# Side-chain variants of a minibinder against a Roseovarius HPt domain

The binding site on the HPt domain-containing protein from Roseovarius posed a problem of mixed chemistry. Its helices presented aromatic and aliphatic groups alongside glycines, threonines and charged residues, so a binder had to cover nonpolar surface without leaving buried polar groups unpaired. All structures and binding effects described here were computed, not measured.

Target sequence: MQAQDAFSAGLQKVRSRFLEQLPEQSAMIRDIWAQVQSAPDKPSPILPDIGRIAHRIAGTAATLGFPELGRLAATLEDAVTEAHDHPGGIAALTAPVTAMLQEMARAAETENQTETGAETGVQTKTGQA

Starting 67-residue minibinder: SPRERERRRVAPIVRAFLRLIERLLGVDADSPADLEEMVEGADELGLLPRLARLGEEAAARLRRFRQ

Predicted structure:
């Protein structure tokens, strides 16, 4: 097996696991966000958990072929940090949370529709100059 | 050559980054031989400098939150 094939296969295994985790991560973000919104006047100790999920996705998504998701995750992470440092700022999270959840759902549905194997933005690999 | 020296410098960074990704995602990545083959493949594809940069950025970012 050539080394280029080993890189592609290894990356695909990691990518598949990343996509498998998105539904649970999306549900966690959605649940935390609902709890934060239900008590907007109080500091929320679970708000940083959204930031941690976004942080991990931002660190990995572009490498795995999901650059838009990675960009939205970085935006959401920054927004959570700002809202946490400024307690009246959770209203500013609506747009970045909504955009992140939408893109997570798009990534997961694209995988289901193609039944694996076919990727729209071929990973950062050999297909692109 | 300067290119080969740079490759040797960045390959350990890329190796550490790929291992980190696999660990975060719960992939069975306990085989050093598989990881070395991935690094060699990334090198043949010319991706090591970019992956090293992504890995340094990811490591700094992930270290700040301490999961």
């Amino acid at each position: 097996m050539q080394a280029q094939d080993a890189f592609s296969a290894g990356l695909q295994k990691v990518r598949s696991r990343f996509l498998e985790q998105l539904p649970e991560q999306s549900a966690m973000i959605r649940d935390i966000w609902a709890q934060v919104q239900s008590a907007p006047d109080k500091p929320s100790p679970i708000l940083p958990d959204i930031g941690r999920i976004a942080h991990r996705i931002a660190g990995t998504a572009a490498t795995l072929g999901f650059p838009e998701l990675g960009r939205l995750a970085a935006t959401l992470e920054d927004a959570v940090t700002e809202a946490h440092d400024h307690p009246g700022g959770i209203a500013a999270l609506t747009a970045p949370v909504t955009a992140m959840l939408q893109e997570m759902a798009r990534a997961a549905e694209t995988e289901n529709q193609t039944e694996t194997g076919a990727e729209t933005g071929v990973q950062t690999k050999t297909g692109q100059a | 050559s300067p290119r080969e020296r740079e490759r040797r410098r960045v390959a350990p960074i890329v190796r550490a980054f790929l291992r980190l990704i696999e660990r975060l995602l719960g992939v069975d990545a306990d085989s050093p031989a598989d990881l070395e083959e991935m690094v060699e493949g990334a090198d043949e594809l010319g991706l090591l400098p970019r992956l090293a940069r992504l890995g340094e950025e990811a490591a700094a970012r992930l270290r700040r939150f301490r999961q």

Each mutant was made from, and compared with, the best design up to that point, termed the template. Mutations always refer to the binder.

## Helix 2 and the start of helix 3

In silico, the affinity of the L47S mutant declined sharply relative to the template. Binder L47, in helix 3, had rested against target F7, and the serine mutant could not be placed reliably on the target. Losing that contact may have mattered in this background, although the contacts alone did not explain so large an effect.

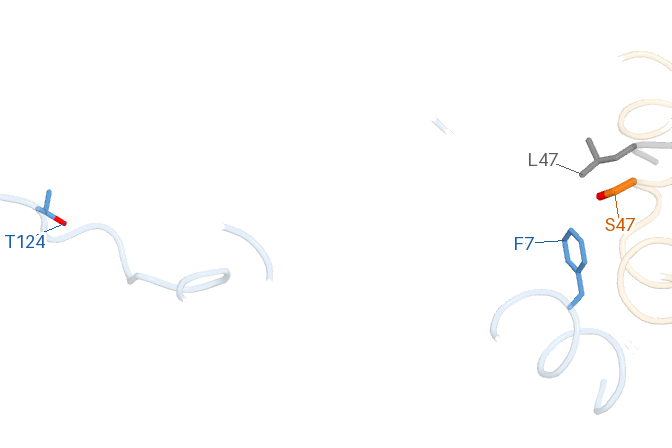
L47S near target F7 and T124, with the old side chain in gray, the new one in orange and target residues in blue. These views use one predicted model apiece and draw its polar contacts as dashes; the discussion ignores those that don't recur across predictions.

In the M38A mutant, predicted recognition of the target was far poorer than in the template. Binder M38, in helix 2, had lain across target F7 and G10, and no well-defined complex emerged without it. Glycine leaves room on a helix surface for a partner's side chain, and alanine was probably too short to fill it.

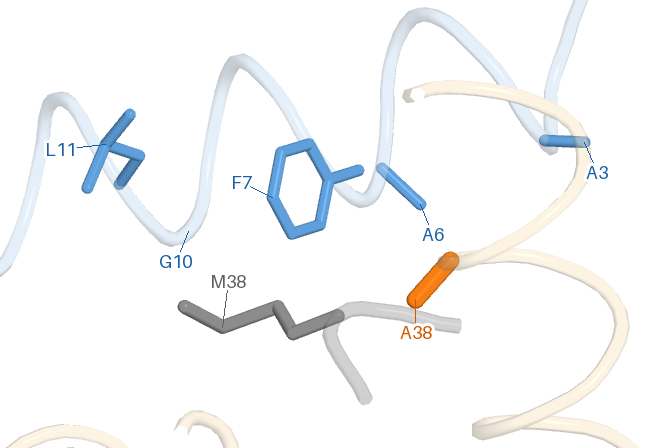
M38A with target A3, A6, F7, G10 and L11.

Our calculations indicated that L45S strongly disfavored complex formation. Binder L45 had contacted target Q4 and F7, whereas the mutant's binding mode was uncertain. A small hydroxyl side chain presumably could not shield the aromatic ring as leucine had.

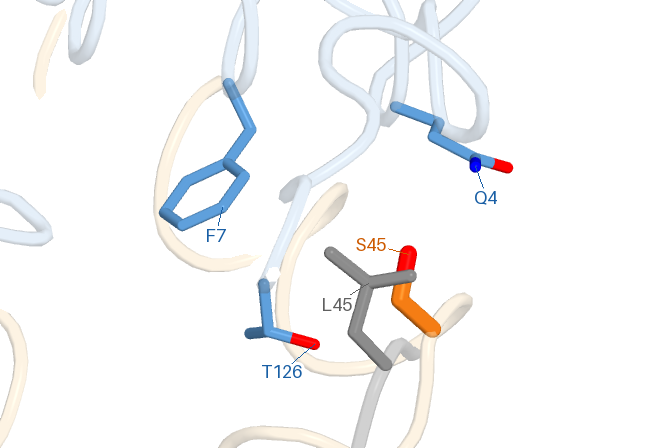
L45S with target Q4, F7 and T126.

The modelled affinity of the E44H mutant fell far below that of the template. Binder E44 had lain against target Q4, and the mutant had no dependable placement. An imidazole may suit the glutamine amide less well than a flexible, hydrogen-bond-accepting glutamate.

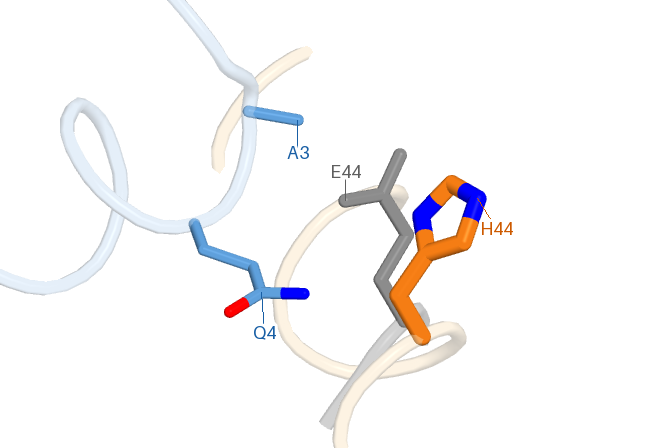
E44H superimposed on the template's pose, beside target A3 and Q4.

With A42L, computed recognition of the target was much poorer. Binder A42 had sat directly against target F7, and the leucine mutant found no convincing orientation. Where a methyl group already reached the ring, a larger side chain probably caused crowding.

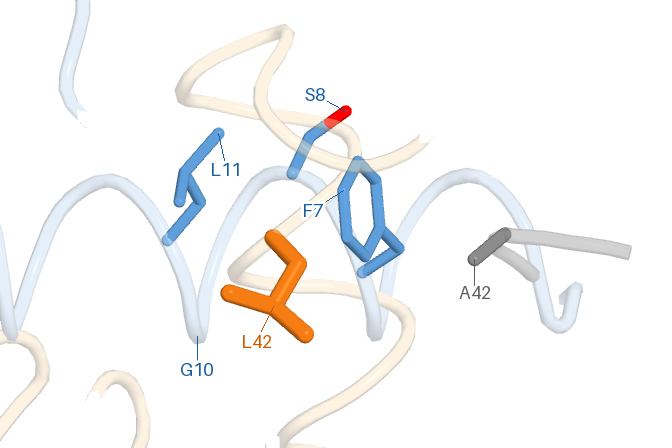
A42L superimposed on the template's pose, beside target F7, S8, G10 and L11.

L45I was calculated to disfavor complex formation strongly. The contacts of binder L45 with target Q4 and F7 gave way to an unresolved binding mode. Since isoleucine retains leucine's size and hydrophobicity but branches nearer the backbone, this result and L45S together suggested a need for leucine's particular shape.

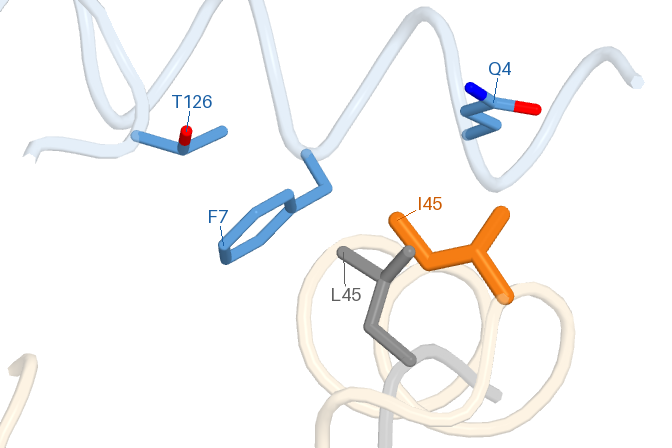
L45I with target Q4, F7 and T126.

## The loop after helix 1 and the interface margins

In silico, the affinity of the L25P/E40R mutant declined steeply. Binder L25 had contacted target V14, R17 and F18 and made a backbone hydrogen bond to Q21, while binder E40 had touched target A3. No reliable complex was obtained. Proline may have distorted the end of helix 1, but its effect could not be separated from that of the charge reversal.

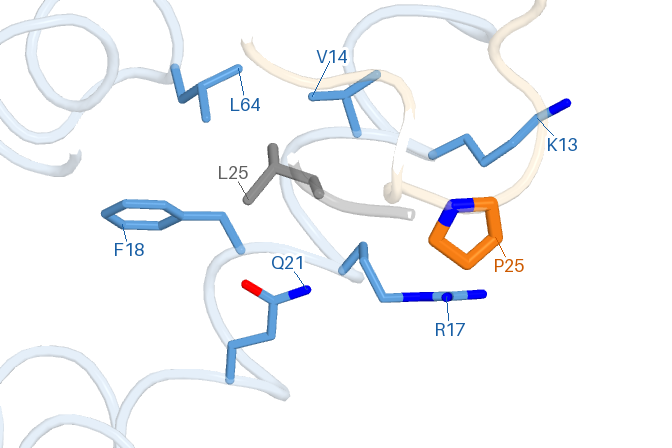
L25P superimposed on the template's pose, near target V14, R17, F18 and Q21.

In the D28G/F65Y mutant, predicted recognition was far poorer than in the template. Binder D28, in the loop, had only grazed target K13, and binder F65 had leaned on target R52 and H55. The mutant's position on the target remained uncertain. A more flexible loop, a poorly accommodated tyrosine hydroxyl, or both could have been responsible.

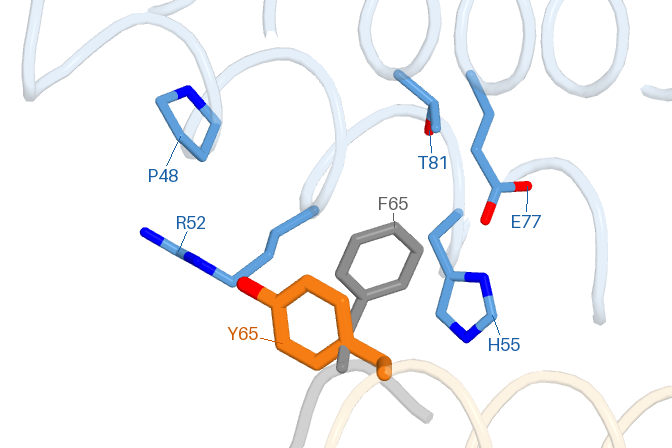
F65Y superimposed on the template's pose, near target R52, H55 and E77.

Our calculations indicated that E37R favored complex formation, and this mutant became the template. Binder E37 had rested on target A6, whereas R37 only brushed A3 and A6. Elsewhere, binder L24, L54 and R61 gained contacts with target T60, T63 and A74, respectively, and R61 lost its packing and backbone hydrogen bond with target H55. The arginine's own contacts did not explain the gain, which may have reflected a shift in how the binder sat.

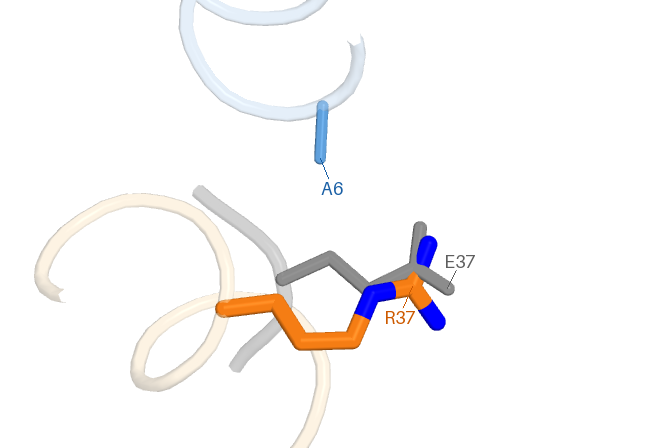
E37R beside target A6.

The computed affinity of the L25V/V27P mutant dropped far below that of the new template. Binder L25 had packed against target V14 and F18, with backbone hydrogen bonds to R17 and Q21, and binder V27 had contacted target R17. The mutant yielded no trustworthy arrangement. Valine's shorter reach or proline's constraint on the loop could have disrupted this patch, but neither was tested alone.

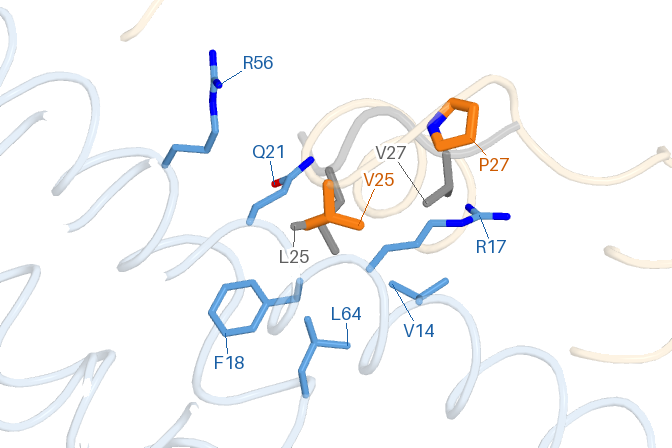
L25V and V27P near target V14, R17, F18 and Q21.

## The contact faces of helices 1 and 3

In the L24H/L47E mutant, predicted recognition was about equal to that of the template, which was retained. Binder L24 had contacted target R56 and T60, but H24 had no persistent partner. Binder L47 had contacted target F7 and V122, whereas E47 only skimmed F7. Binder R61 also exchanged its contact with target A74 for one with H55. The contrast with L47S was unexplained: glutamate's longer side chain, the accompanying mutation or the changed template might each have contributed.

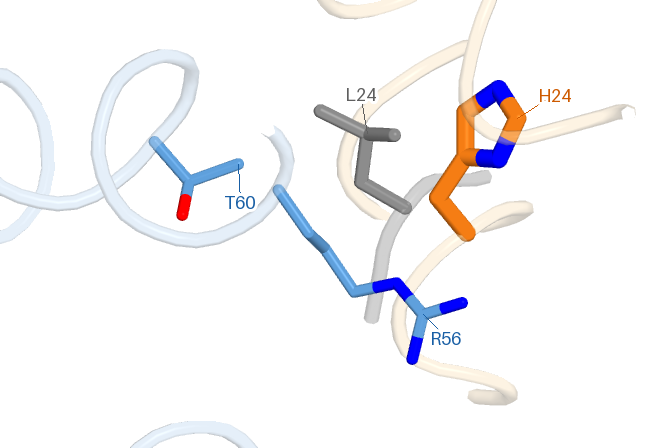
L24H with target R56 and T60.

The calculations indicated that F17N/L18F strongly favored complex formation, and both mutations were carried forward. Binder F17 had lain against target T63, and N17 instead formed a hydrogen bond to it. Binder L18 had lacked a stable contact, whereas F18 reached target F7. Binder I21 and L54 also gained contacts with target L64 and A62, respectively. Pairing an amide with a threonine and one aromatic ring with another plausibly suited the surface, but the benefit could be assigned only to the pair of mutations.

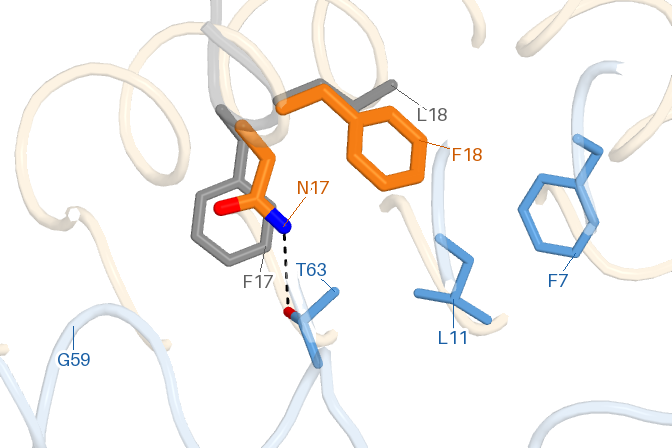
F17N and L18F with target F7, L11, G59 and T63.

In silico, the affinity of the L25F mutant declined relative to the template. Binder L25 had contacted target V14 and F18. F25 additionally touched target R17, Q21 and T60, and its backbone hydrogen bond moved from Q21 to R17. Binder V27 and R61 gained contacts with target V14 and A58, respectively. However, binder L24 lost target T60, binder F65 lost target E77, and binder D28 lost a backbone hydrogen bond to target K13. The bulkier ring appeared to gain local packing at the expense of fit elsewhere.

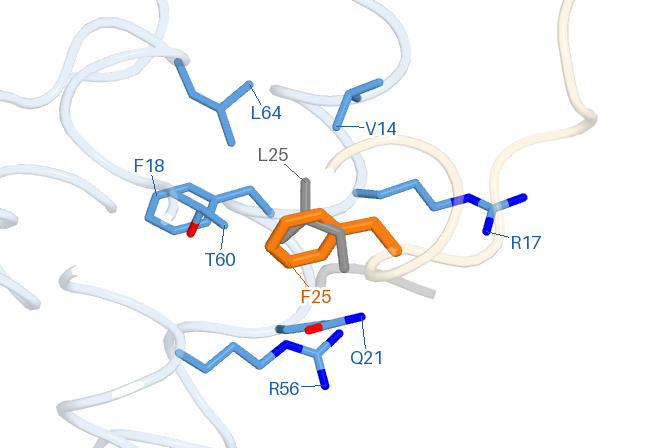
L25F near target V14, R17, F18, Q21 and T60.

In the L62D mutant, modelled recognition was greatly improved, and it became the template. Binder L62 had packed against target H55 and G59. D62 gave up G59 but stayed against H55 and formed a hydrogen bond to it. Binder L25 gained a contact with target T60, and binder F65 traded target E77 for R52. The carboxylate probably supplied the histidine with a polar partner that leucine could not offer.

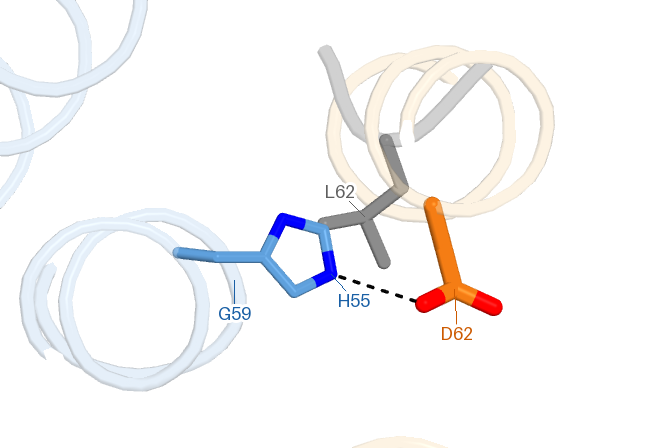
L62D with target H55 and G59.

Our calculations indicated that R50K was roughly neutral toward complex formation, and it was not retained. Binder R50 had made only glancing contact with target A129, and K50 made none consistently. An exchange that preserved charge at such a peripheral position presumably changed little.

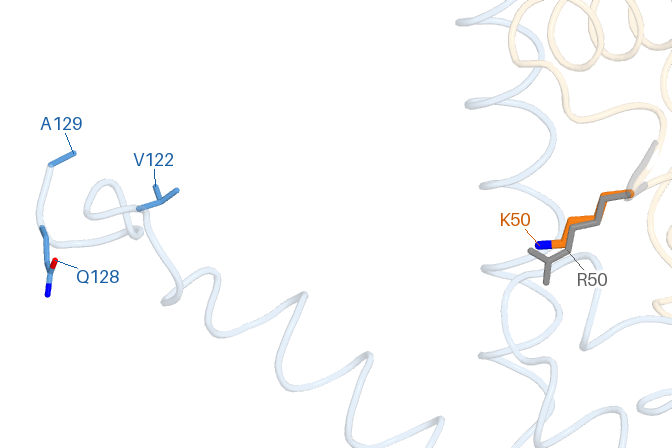
R50K with target V122, Q128 and A129.

The predicted affinity of the F65Q mutant was lower than that of the template. Binder F65 had covered target R52 and H55, whereas Q65 contacted only H55, and binder D62 also lost its packing against that histidine. The flat phenyl ring probably spanned the arginine and histidine better than a flexible amide could.

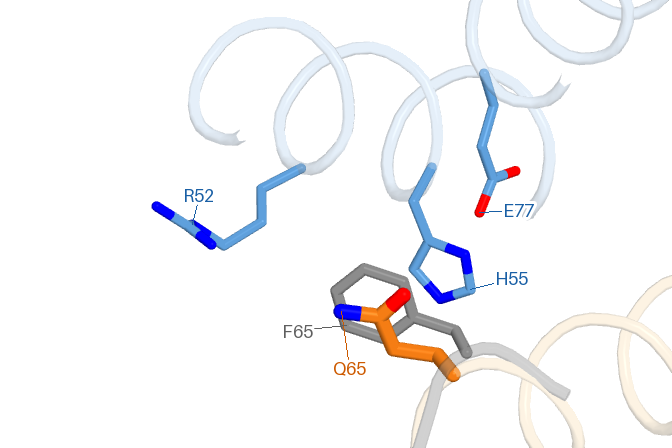
F65Q with target R52, H55 and E77.

## The assembled interface

The best design carried F17N, L18F, E37R and L62D. It was predicted to bind far better than the starting design, and its interface was modelled with confidence.

Final sequence: SPRERERRRVAPIVRANFRLIERLLGVDADSPADLERMVEGADELGLLPRLARLGEEAAARDRRFRQ

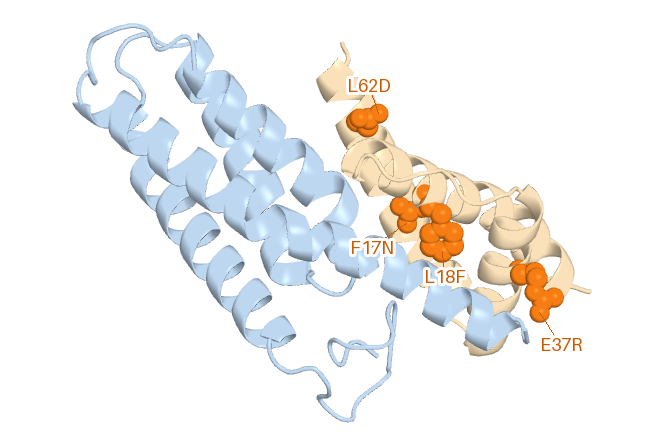
The final complex, with the target in pale blue, the binder in pale orange and side chains that differ from the start as orange spheres.

The predictions favored a closely fitted nonpolar surround for target F7, formed by binder F18, M38, A42, L45 and L47. Position 38 preferred long methionine to alanine, position 42 small alanine to leucine, and position 45 leucine to either serine or isoleucine. Position 47 was less clear, since glutamate was tolerated alongside L24H. Nearby, the models favored arginine at 37, despite its slight contact, and glutamate at 44, which hydrogen-bonded to target Q4. Binder I21 and L25 covered the patch around target V14 and T60, with leucine the best residue examined at 25.

Opposite the target's polar groups, the predictions favored short hydrogen-bonding side chains: binder D62 for target H55, and binder N17, tested only with F18, for target T63. Binder R61 formed salt bridges with target E77 and D78, while binder F65 offered an aromatic face to target R52 and H55.

The models argued against added bulk at 25 or 42, truncation at 38, serine at 45 or 47, histidine at 44 and glutamine at 65. Combinations that put proline or glycine in or beside the loop after helix 1 were also disfavored. Overall, predicted binding followed matched shape and polarity more closely than hydrophobic bulk.